# Nanobody variants against a Myxococcales anti-sigma factor antagonist

The target is an anti-sigma factor antagonist from Myxococcales.

Target sequence: MDVQFEQNGGALVVTPRFKRLDAQAAATFRTAVGERVSGARLVVVSLAQVTFIDSSGLAALISVLKRIPAGGQLRLAHANSSVLSLLTLTRLDKVLPSFDTVDKALAG

Starting nanobody, numbered sequentially along the chain: QVQLVESGGGLVQPGGSLRLSCAASGSIKRFFLVGWYRQAPGEQRESVASMIDGELTIYADSVKGRFTISRDNAKNTVALQMNSLKPEDTAVYYCHALDLSYPGVDQYWGQGTQVTVSS

Structure prediction before any mutation:
């Protein structure tokens, strides 16, 4: 399981380097990222390599969001059209703002 | 196969309260999202409140602070507590659920319960 981390000022950029955020990936992703987000006020998850997310993956994103200190945000970058549709259908687009690029997600 | 059954609608005066309840024929915990929509005559159906993954809640701006979605694990129901009701809240209220089973997304709707806020 490969998740890349980059500190960018006060933000943490998280880049999963796998295609599927599914049941097999979700628990490891949640644990690896959750340990890193306790000190971050802004977390950006780049979904540039992610082509598929299921309910386990969505639950992992929610779990990470909840570990970010109060007042912080989890933003998404590079989500493909099917992932964006799933976020809209589940209403998670209301709490996980999505941006075309990491640079745009960092700017807010 | 899956049936959602709403209850608790009725006529209430402005400022009053109602509690809507939704029961599923199976366990309501199986759904990734449960929530409530409403539709007034001549309007589009709109989301009122949602509970995602059993814990994350989202409300329409027009009902924040007045409505509360909750889950009753003992009764296997999802409820909508509606306080400080206004005439603008008059609508048919629908229970809604999503099951994210691969390969698709299954949506379920109740038949609706009328809420009328009138003096």
């Amino acid at each position: 399981m490969d998740v890349q981390f980059e500190q960018n000022g006060g933000a943490l950029v998280v880049t999963p380097r796998f295609k599927r955020l599914d049941a097999q990936a979700a628990a490891t992703f949640r644990t690896a990222v959750g340990e890193r987000v306790s000190g971050a006020r802004l977390v950006v998850v780049s979904l540039a390599q992610v082509t598929f997310i299921d309910s386990s993956g969505l639950a992992a994103l929610i779990s990470v969001l909840k570990r970010i200190p109060a007042g912080g945000q989890l933003r998404l970058a590079h989500a493909n059209s099917s992932v964006l549709s799933l976020l809209t259908l589940t209403r998670l687009d209301k709490v996980l703002p999505s941006f075309d690029t990491v640079d745009k997600a960092l700017a807010g | 196969q899956v049936q959602l059954v709403e209850s608790g609608g009725g006529l209430v005066q402005p400022g009053g309260s109602l509690r809507l309840s939704c029961a599923a024929s199976g366990s309501i915990k199986r759904f990734f999202l449960v929530g409530w929509y409403r539709q007034a005559p001549g309007e589009q159906r709109e989301s009122v409140a949602s509970m995602i993954d059993g814990e994350l809640t989202i409300y329409a701006d027009s009902v924040k602070g007045r409505f509360t979605i909750s889950r009753d694990n003992a009764k296997n129901t999802v409820a909508l507590q509606m306080n400080s009701l206004k005439p603008e809240d008059t609508a048919v209220y629908y229970c809604h659920a999503l099951d994210l089973s691969y390969p698709g997304v299954d949506q379920y709707w109740g038949q609706g319960t009328q809420v009328t806020v009138s003096s």

All structures and effects on binding described here come from computation, not experiment.

## 1. Leu33Glu and Ile58Val

The model says Leu33Glu with Ile58Val greatly weakens the interface with the target. In the parent, here the starting design, CDR1 Leu33 rests against target Thr90, and CDR2 Ile58 against target Arg91, Lys94 and Val95. The variant cannot be placed reliably. Glutamate brings charge to a packing site and valine shortens a hydrophobic side chain, so either could be responsible.

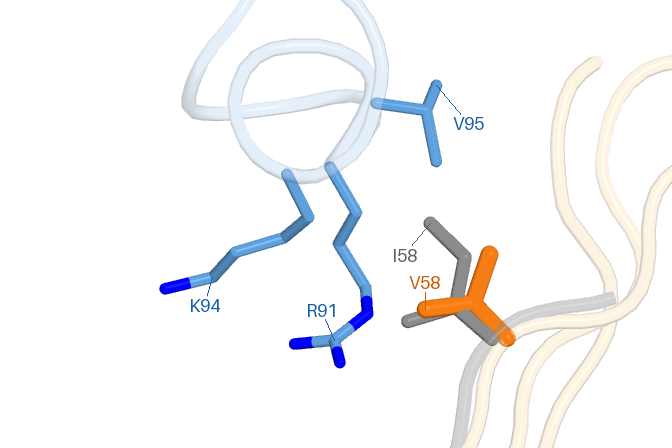
Ile58Val overlaid on the parent's pose near target Arg91, Lys94 and Val95, with the old side chain gray, the new one orange and target residues blue. Dashes in these pictures mark polar contacts in a single prediction; the text goes by what most predictions agree on, which may be fewer bonds.

## 2. Glu55Gly and Asp99Ser

Introducing Glu55Gly and Asp99Ser is predicted to lower binding sharply. The parent's CDR2 Glu55 lies against target Lys66 and forms a salt bridge with it, while CDR3 Asp99 has no consistent contact. No dependable complex emerges for the variant. Losing the charge pair and loosening the loop with glycine is a plausible cause, although Asp99 could matter indirectly.

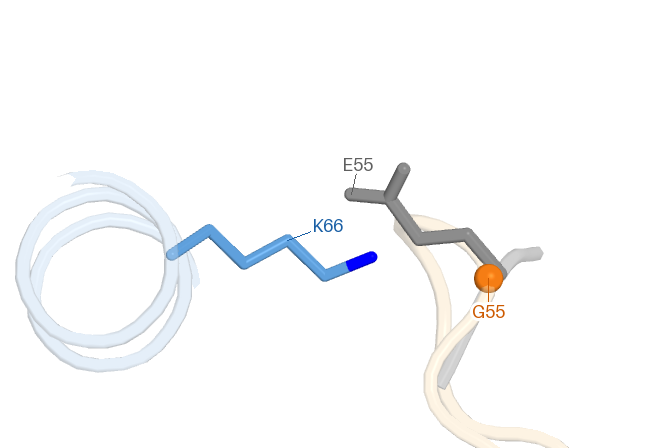
Glu55Gly overlaid on the parent's pose, with target Lys66.

## 3. Ile58Gln

The Ile58Gln variant is predicted to bind the target far worse. Its pose is uncertain, whereas the parent's Ile58 sits against target Arg91, Lys94 and Val95. Arginine and lysine have long hydrocarbon stems beneath their charged tips, and together with valine these can form a nonpolar surface. A polar amide probably suits that surface less well than isoleucine does.

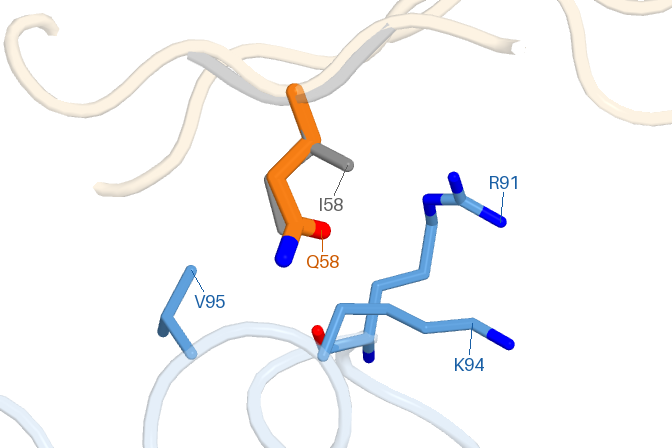
Ile58Gln overlaid on the parent's pose, with target Arg91, Lys94 and Val95.

## 4. Glu55Asp and Tyr102His

For the binder in complex with the target, Glu55Asp with Tyr102His is predicted to enhance affinity. The shorter Asp55 keeps the salt bridge to target Lys66 without glutamate's additional packing, and binder Asp53 now meets target Ala59. Neither tyrosine nor histidine at CDR3 position 102 engages the target consistently. A small resettling of CDR2 may explain the gain, but the edits are not separated. This variant becomes the parent.

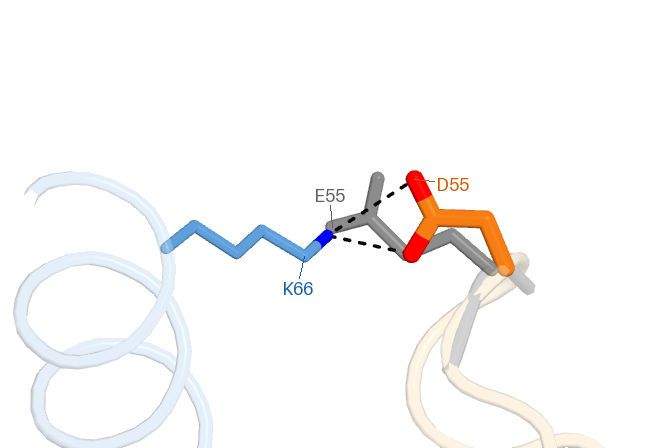
Glu55Asp beside target Lys66.

## 5. Asp53Val and His102Ser

Predicted binding with Asp53Val and His102Ser worsens. Asp53 lies against target Ala59 in the parent, whereas Val53 only grazes target Ile62, and position 102 remains out of steady contact. The backbone of binder Gly54 gains a hydrogen bond to target Lys66, but Asp55 loses its salt bridge and binder Leu56 leaves target Ile62. CDR2 appears to shift at a net cost, and the parent is retained.

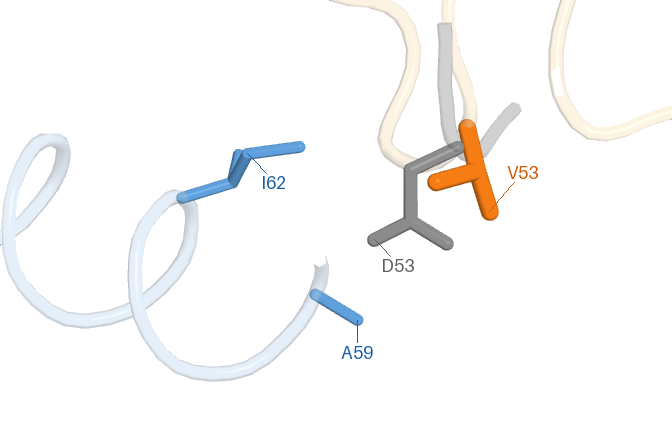
Asp53Val with target Ala59 and Ile62.

## 6. Gly54Leu

The model says Gly54Leu weakens the interface with the target. Neither the old nor the new residue at this CDR2 position makes a lasting contact, so the contacts do not explain the loss. In this parent, leucine may restrict the loop's backbone while gaining nothing in return.

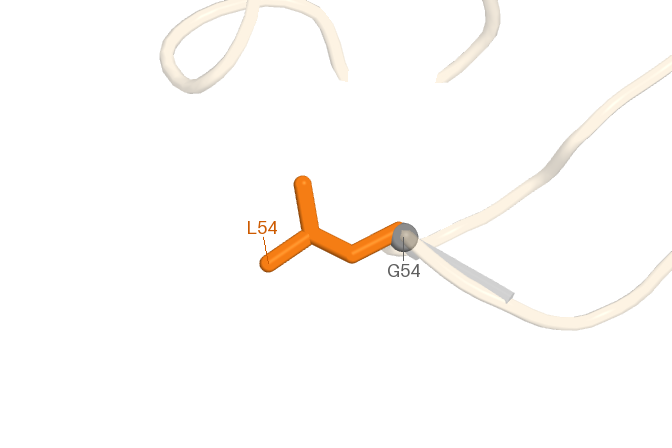
Gly54Leu, with no target residue close enough to be drawn.

## 7. His102Ser

Introducing His102Ser is expected to leave binding essentially intact. Neither side chain holds a contact with the target, which fits the tolerance of a smaller residue here. The result points to Asp53Val as the likelier source of the loss in variant 5. The parent keeps His102.

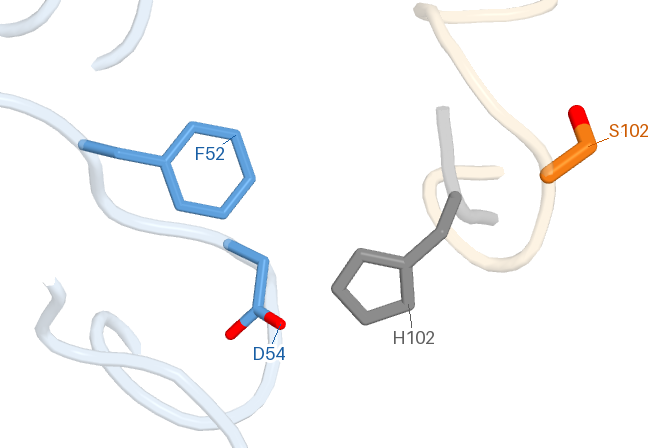
His102Ser with target Phe52 and Asp54.

## 8. Asp53Val and Gly54Leu

The variant combining Asp53Val and Gly54Leu is predicted to bind the target better. Val53 keeps the contact that aspartate made with target Ala59. Leu54, unlike the glycine it replaces, nestles against target Ile62 and Ser63, and its backbone hydrogen-bonds to target Lys66. Binder Ile52 loses contact with target Arg91, and the Asp55 salt bridge disappears.

Both edits appeared earlier in unfavorable variants, so they seem to depend on each other. Together they may reshape CDR2 so that nonpolar side chains lie along the target helix, outweighing the lost charge pair. Both are carried forward.

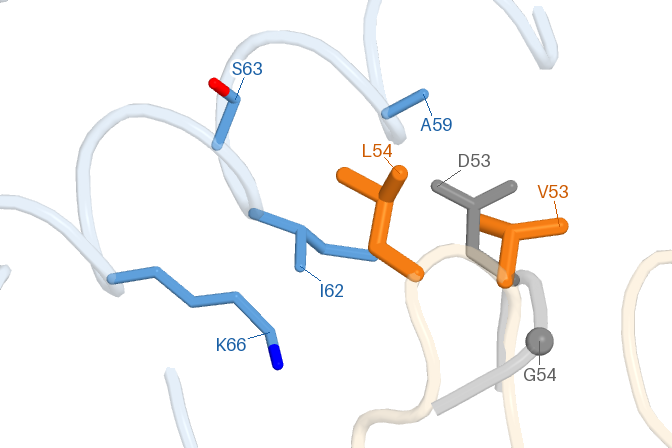
Gly54Leu and Asp53Val, with the old binder overlaid on the new pose, beside target Ala59, Ile62, Ser63 and Lys66.

## 9. Asp55Trp

In the modelled complex, Asp55Trp is a strongly affinity-reducing change. Asp55 now only brushes target Lys66, while tryptophan lies against both Lys66 and Ile62. However, binder Val53 loses target Ala59, and binder Leu54 loses both target Ser63 and its backbone hydrogen bond to Lys66. The bulky ring seems to make its own contacts by displacing its neighbors.

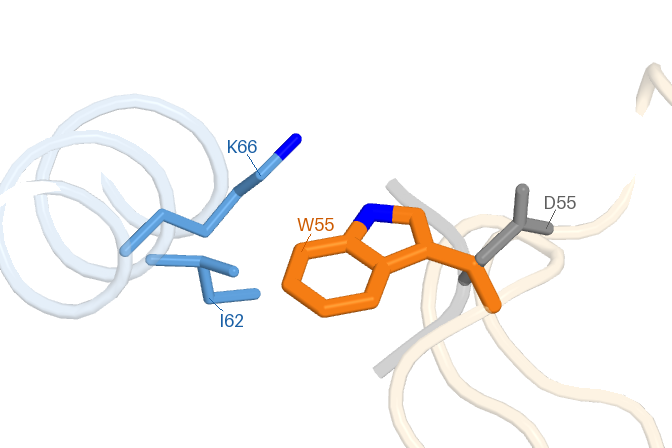
Asp55Trp with target Ile62 and Lys66.

## 10. Ile52Ser and Gly104Ser

Computed binding with Ile52Ser and Gly104Ser worsens markedly. In the parent, CDR2 Ile52 leans on target Leu92, and CDR3 Gly104 has no regular contact. The model finds no convincing placement for the variant. A small polar serine would cover Leu92 poorly, but replacing the glycine could also disturb CDR3.

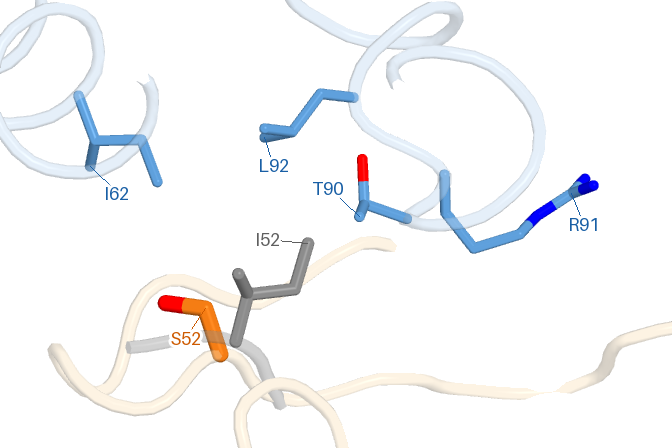
Ile52Ser overlaid on the parent's pose, with target Ile62, Thr90, Arg91 and Leu92.

## 11. Leu56Asn and Ile58Leu

The model says Leu56Asn with Ile58Leu severely weakens the interface. The parent's Leu56 covers target Ile62, and its Ile58 meets target Arg91, Lys94 and Val95. The variant's position on the target is unresolved. Asparagine makes a nonpolar contact polar, while leucine keeps isoleucine's volume but moves its branch point. Their contributions cannot be told apart.

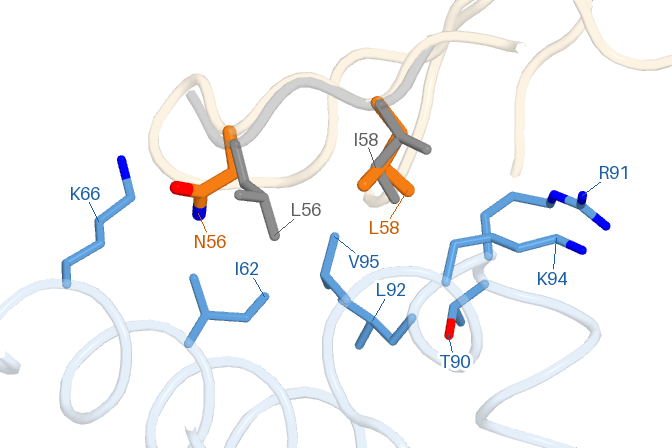
Ile58Leu and Leu56Asn overlaid on the parent's pose, with target Ile62, Lys66, Thr90, Arg91, Leu92, Lys94 and Val95.

## 12. Leu56Gly

Introducing Leu56Gly is predicted to lower binding greatly. The edit removes the side chain that rests on target Ile62 and makes CDR2 more flexible, and no trustworthy pose results. This single edit shows that binder position 56 is sensitive in its own right. A need for hydrophobic bulk there would also fit variant 11.

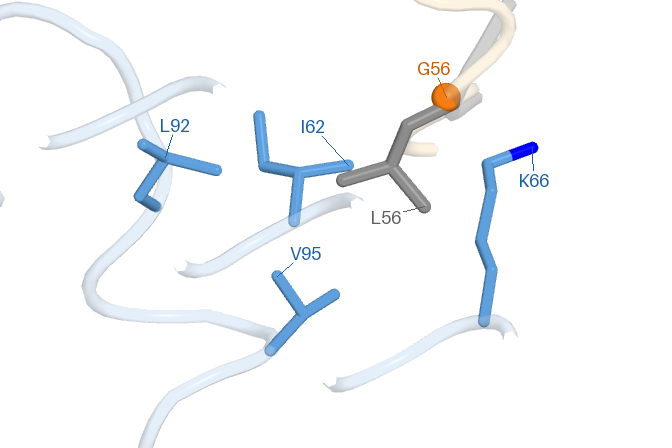
Leu56Gly overlaid on the parent's pose, with target Ile62, Lys66, Leu92 and Val95.

## 13. Ile52Phe

The Ile52Phe variant is expected to bind the target much worse. Ile52 contacts target Leu92 in the parent, but the phenylalanine variant has no well-defined docking position. Hydrophobicity alone is evidently insufficient here, and a large, rigid ring may not fit the available space.

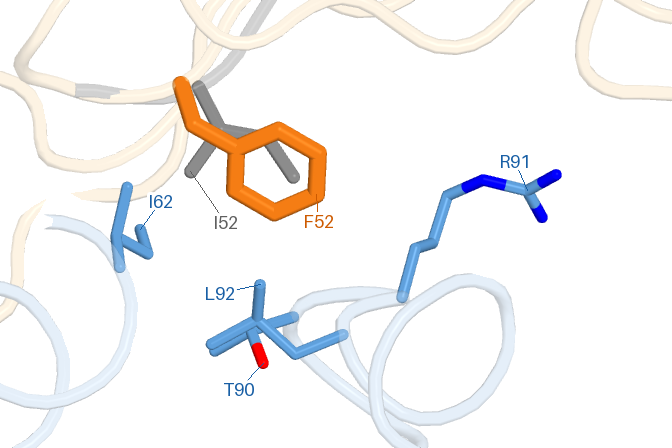
Ile52Phe with target Ile62, Thr90, Arg91 and Leu92.

## 14. Ile52Leu

For the binder in complex with the target, Ile52Leu is computed to be an affinity-enhancing change. Leucine preserves the contact with target Leu92 and also reaches target Ile62. With the same volume as isoleucine but a branch farther from the backbone, it seems better shaped to span the gap between them. Alongside the serine and phenylalanine results, this suggests a site for a medium-sized aliphatic residue. The variant becomes the parent.

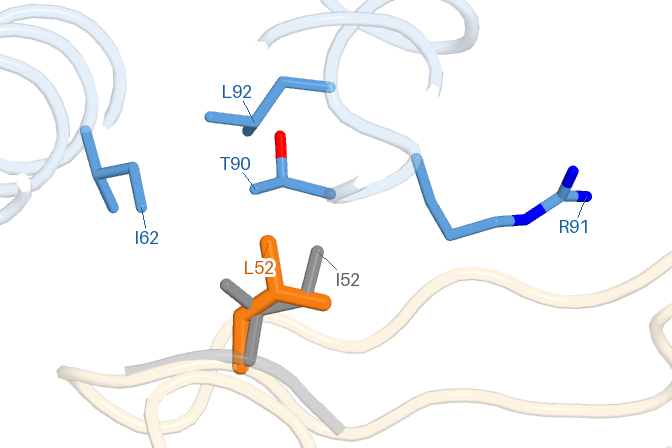
Ile52Leu with target Ile62, Thr90, Arg91 and Leu92.

## 15. Ser50Phe

Predicted binding with Ser50Phe worsens sharply. CDR2 Ser50, which hydrogen-bonds to target Arg91 in the starting design, makes only a glancing contact with it in the parent. With phenylalanine, the complex cannot be modelled with confidence. The ring probably crowds the space that Arg91 occupies, so a faint contact need not mean there is room to grow.

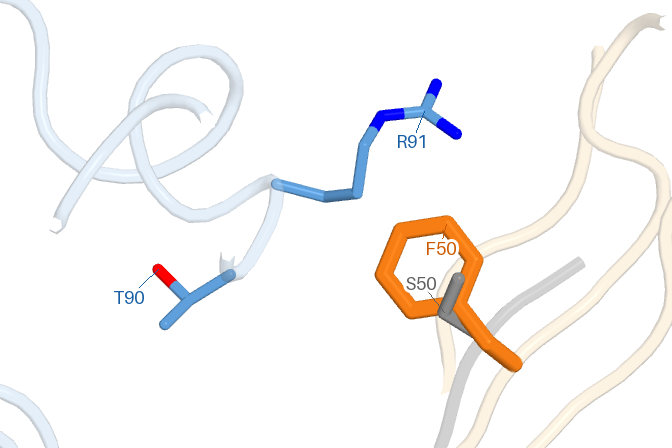
Ser50Phe with target Thr90 and Arg91.

## 16. Leu56Asn and Ile58Leu with Leu52 present

The model says Leu56Asn with Ile58Leu greatly weakens the interface in this parent too. Before the edits, binder Leu56 still meets target Ile62, and binder Ile58 meets target Arg91, Lys94 and Val95. Afterward the pose is again unreliable. The added contact between binder Leu52 and target Ile62 apparently cannot compensate.

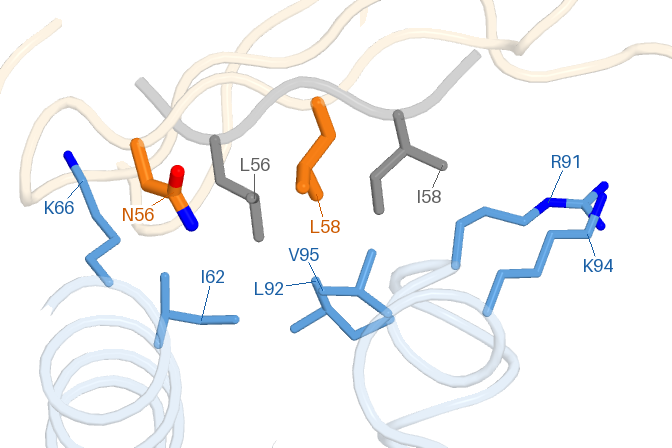
Ile58Leu and Leu56Asn with target Ile62, Lys66, Arg91, Leu92, Lys94 and Val95.

## 17. Phe32Arg and Leu100Ile

Introducing Phe32Arg and Leu100Ile is expected to lower binding substantially. In the parent, CDR1 Phe32 fits among target Ser55, Leu58, Thr90 and Leu92, while CDR3 Leu100 lies against target Ser55 and Leu86. The variant yields no credible arrangement with the target. Placing a charge in the largely nonpolar site of Phe32 is the more obvious liability, though altered branching at position 100 may contribute.

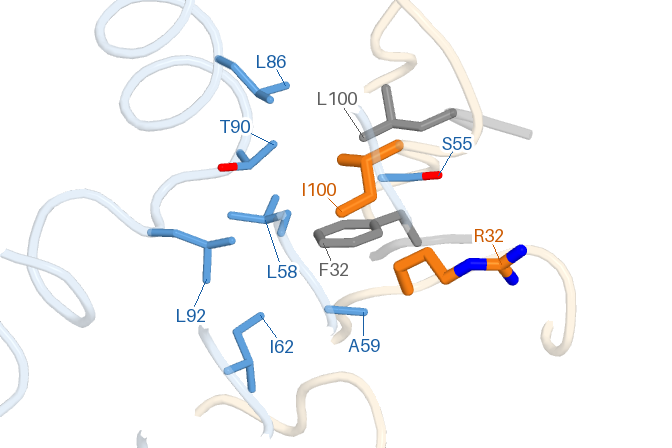
Phe32Arg and Leu100Ile with target Ser55, Leu58, Ala59, Ile62, Leu86, Thr90 and Leu92.

## 18. Val34Met and Thr57Ile

The variant with Val34Met and Thr57Ile is predicted to bind the target about as well as the parent. Neither CDR1 position 34 nor CDR2 position 57 makes a sustained contact before or after the edits. Both adjoin interface residues, but their side chains probably point elsewhere, so added hydrophobic bulk brings no evident gain. The edits are not carried forward.

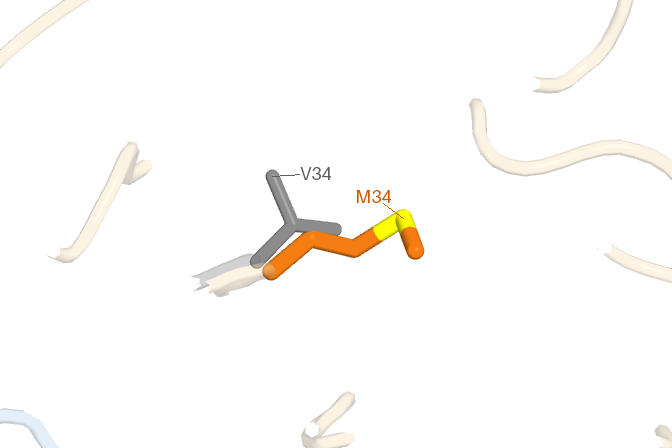
Val34Met, with no target residue close enough to be drawn.

## The final design and what the target favors

The best design overall is variant 14, which carries Ile52Leu, Asp53Val, Gly54Leu, Glu55Asp and Tyr102His. It is predicted to bind far better than the starting design, and its interface is modelled with confidence.

Final sequence: QVQLVESGGGLVQPGGSLRLSCAASGSIKRFFLVGWYRQAPGEQRESVASMLVLDLTIYADSVKGRFTISRDNAKNTVALQMNSLKPEDTAVYYCHALDLSHPGVDQYWGQGTQVTVSS

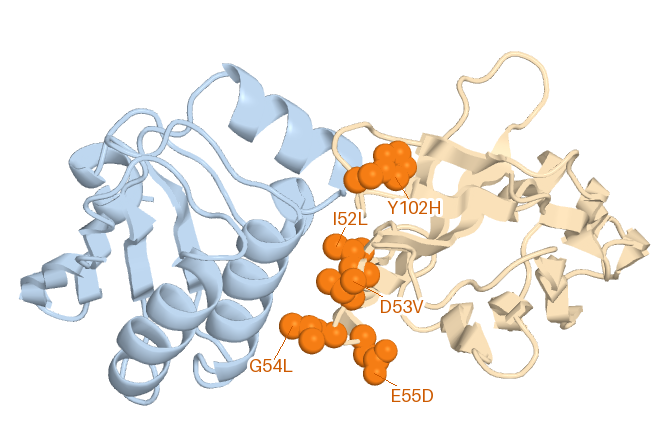
The whole final complex, with the target pale blue, the binder pale orange and side chains that differ from the start shown as orange spheres.

The predictions favor a binder that covers this mostly helical site with well-fitted nonpolar side chains. In CDR2, they favor leucine at position 52 to span target Ile62 and Leu92, leucine at 56 against Ile62, and isoleucine at 58 against Arg91, Lys94 and Val95. Binder Val53 and Leu54 are favored as a pair, lining target Ala59, Ile62, Ser63 and Lys66 and offering a backbone hydrogen bond to Lys66. With that pair present, a salt bridge from position 55 appears dispensable.

The rest of the interface persists from the starting design, although its side-chain needs are not tested individually. The ring of binder Phe32 sits among target Ser55, Leu58, Thr90 and Leu92, and binder Leu33 meets Thr90 and Arg91. The aliphatic CDR3 residues Leu98, Leu100 and Val105 together cover target Ser55, Leu86, Leu89 and Thr90. Framework Ser47 supplies a hydrogen bond to the target's loop residue Arg91.

The predictions argue against large aromatic residues at binder positions 50, 52 and 55, glycine at 56 and glutamine at 58. Paired edits also caution, less conclusively, against charge at 32 or 33, small polar residues at 52 or 56, and even conservative replacements of Ile58. The edits tried at positions 34 and 57, and serine at 102, make little predicted difference. What the models favor is aliphatic side chains of the right shape in CDR2, chosen with their neighbors in mind.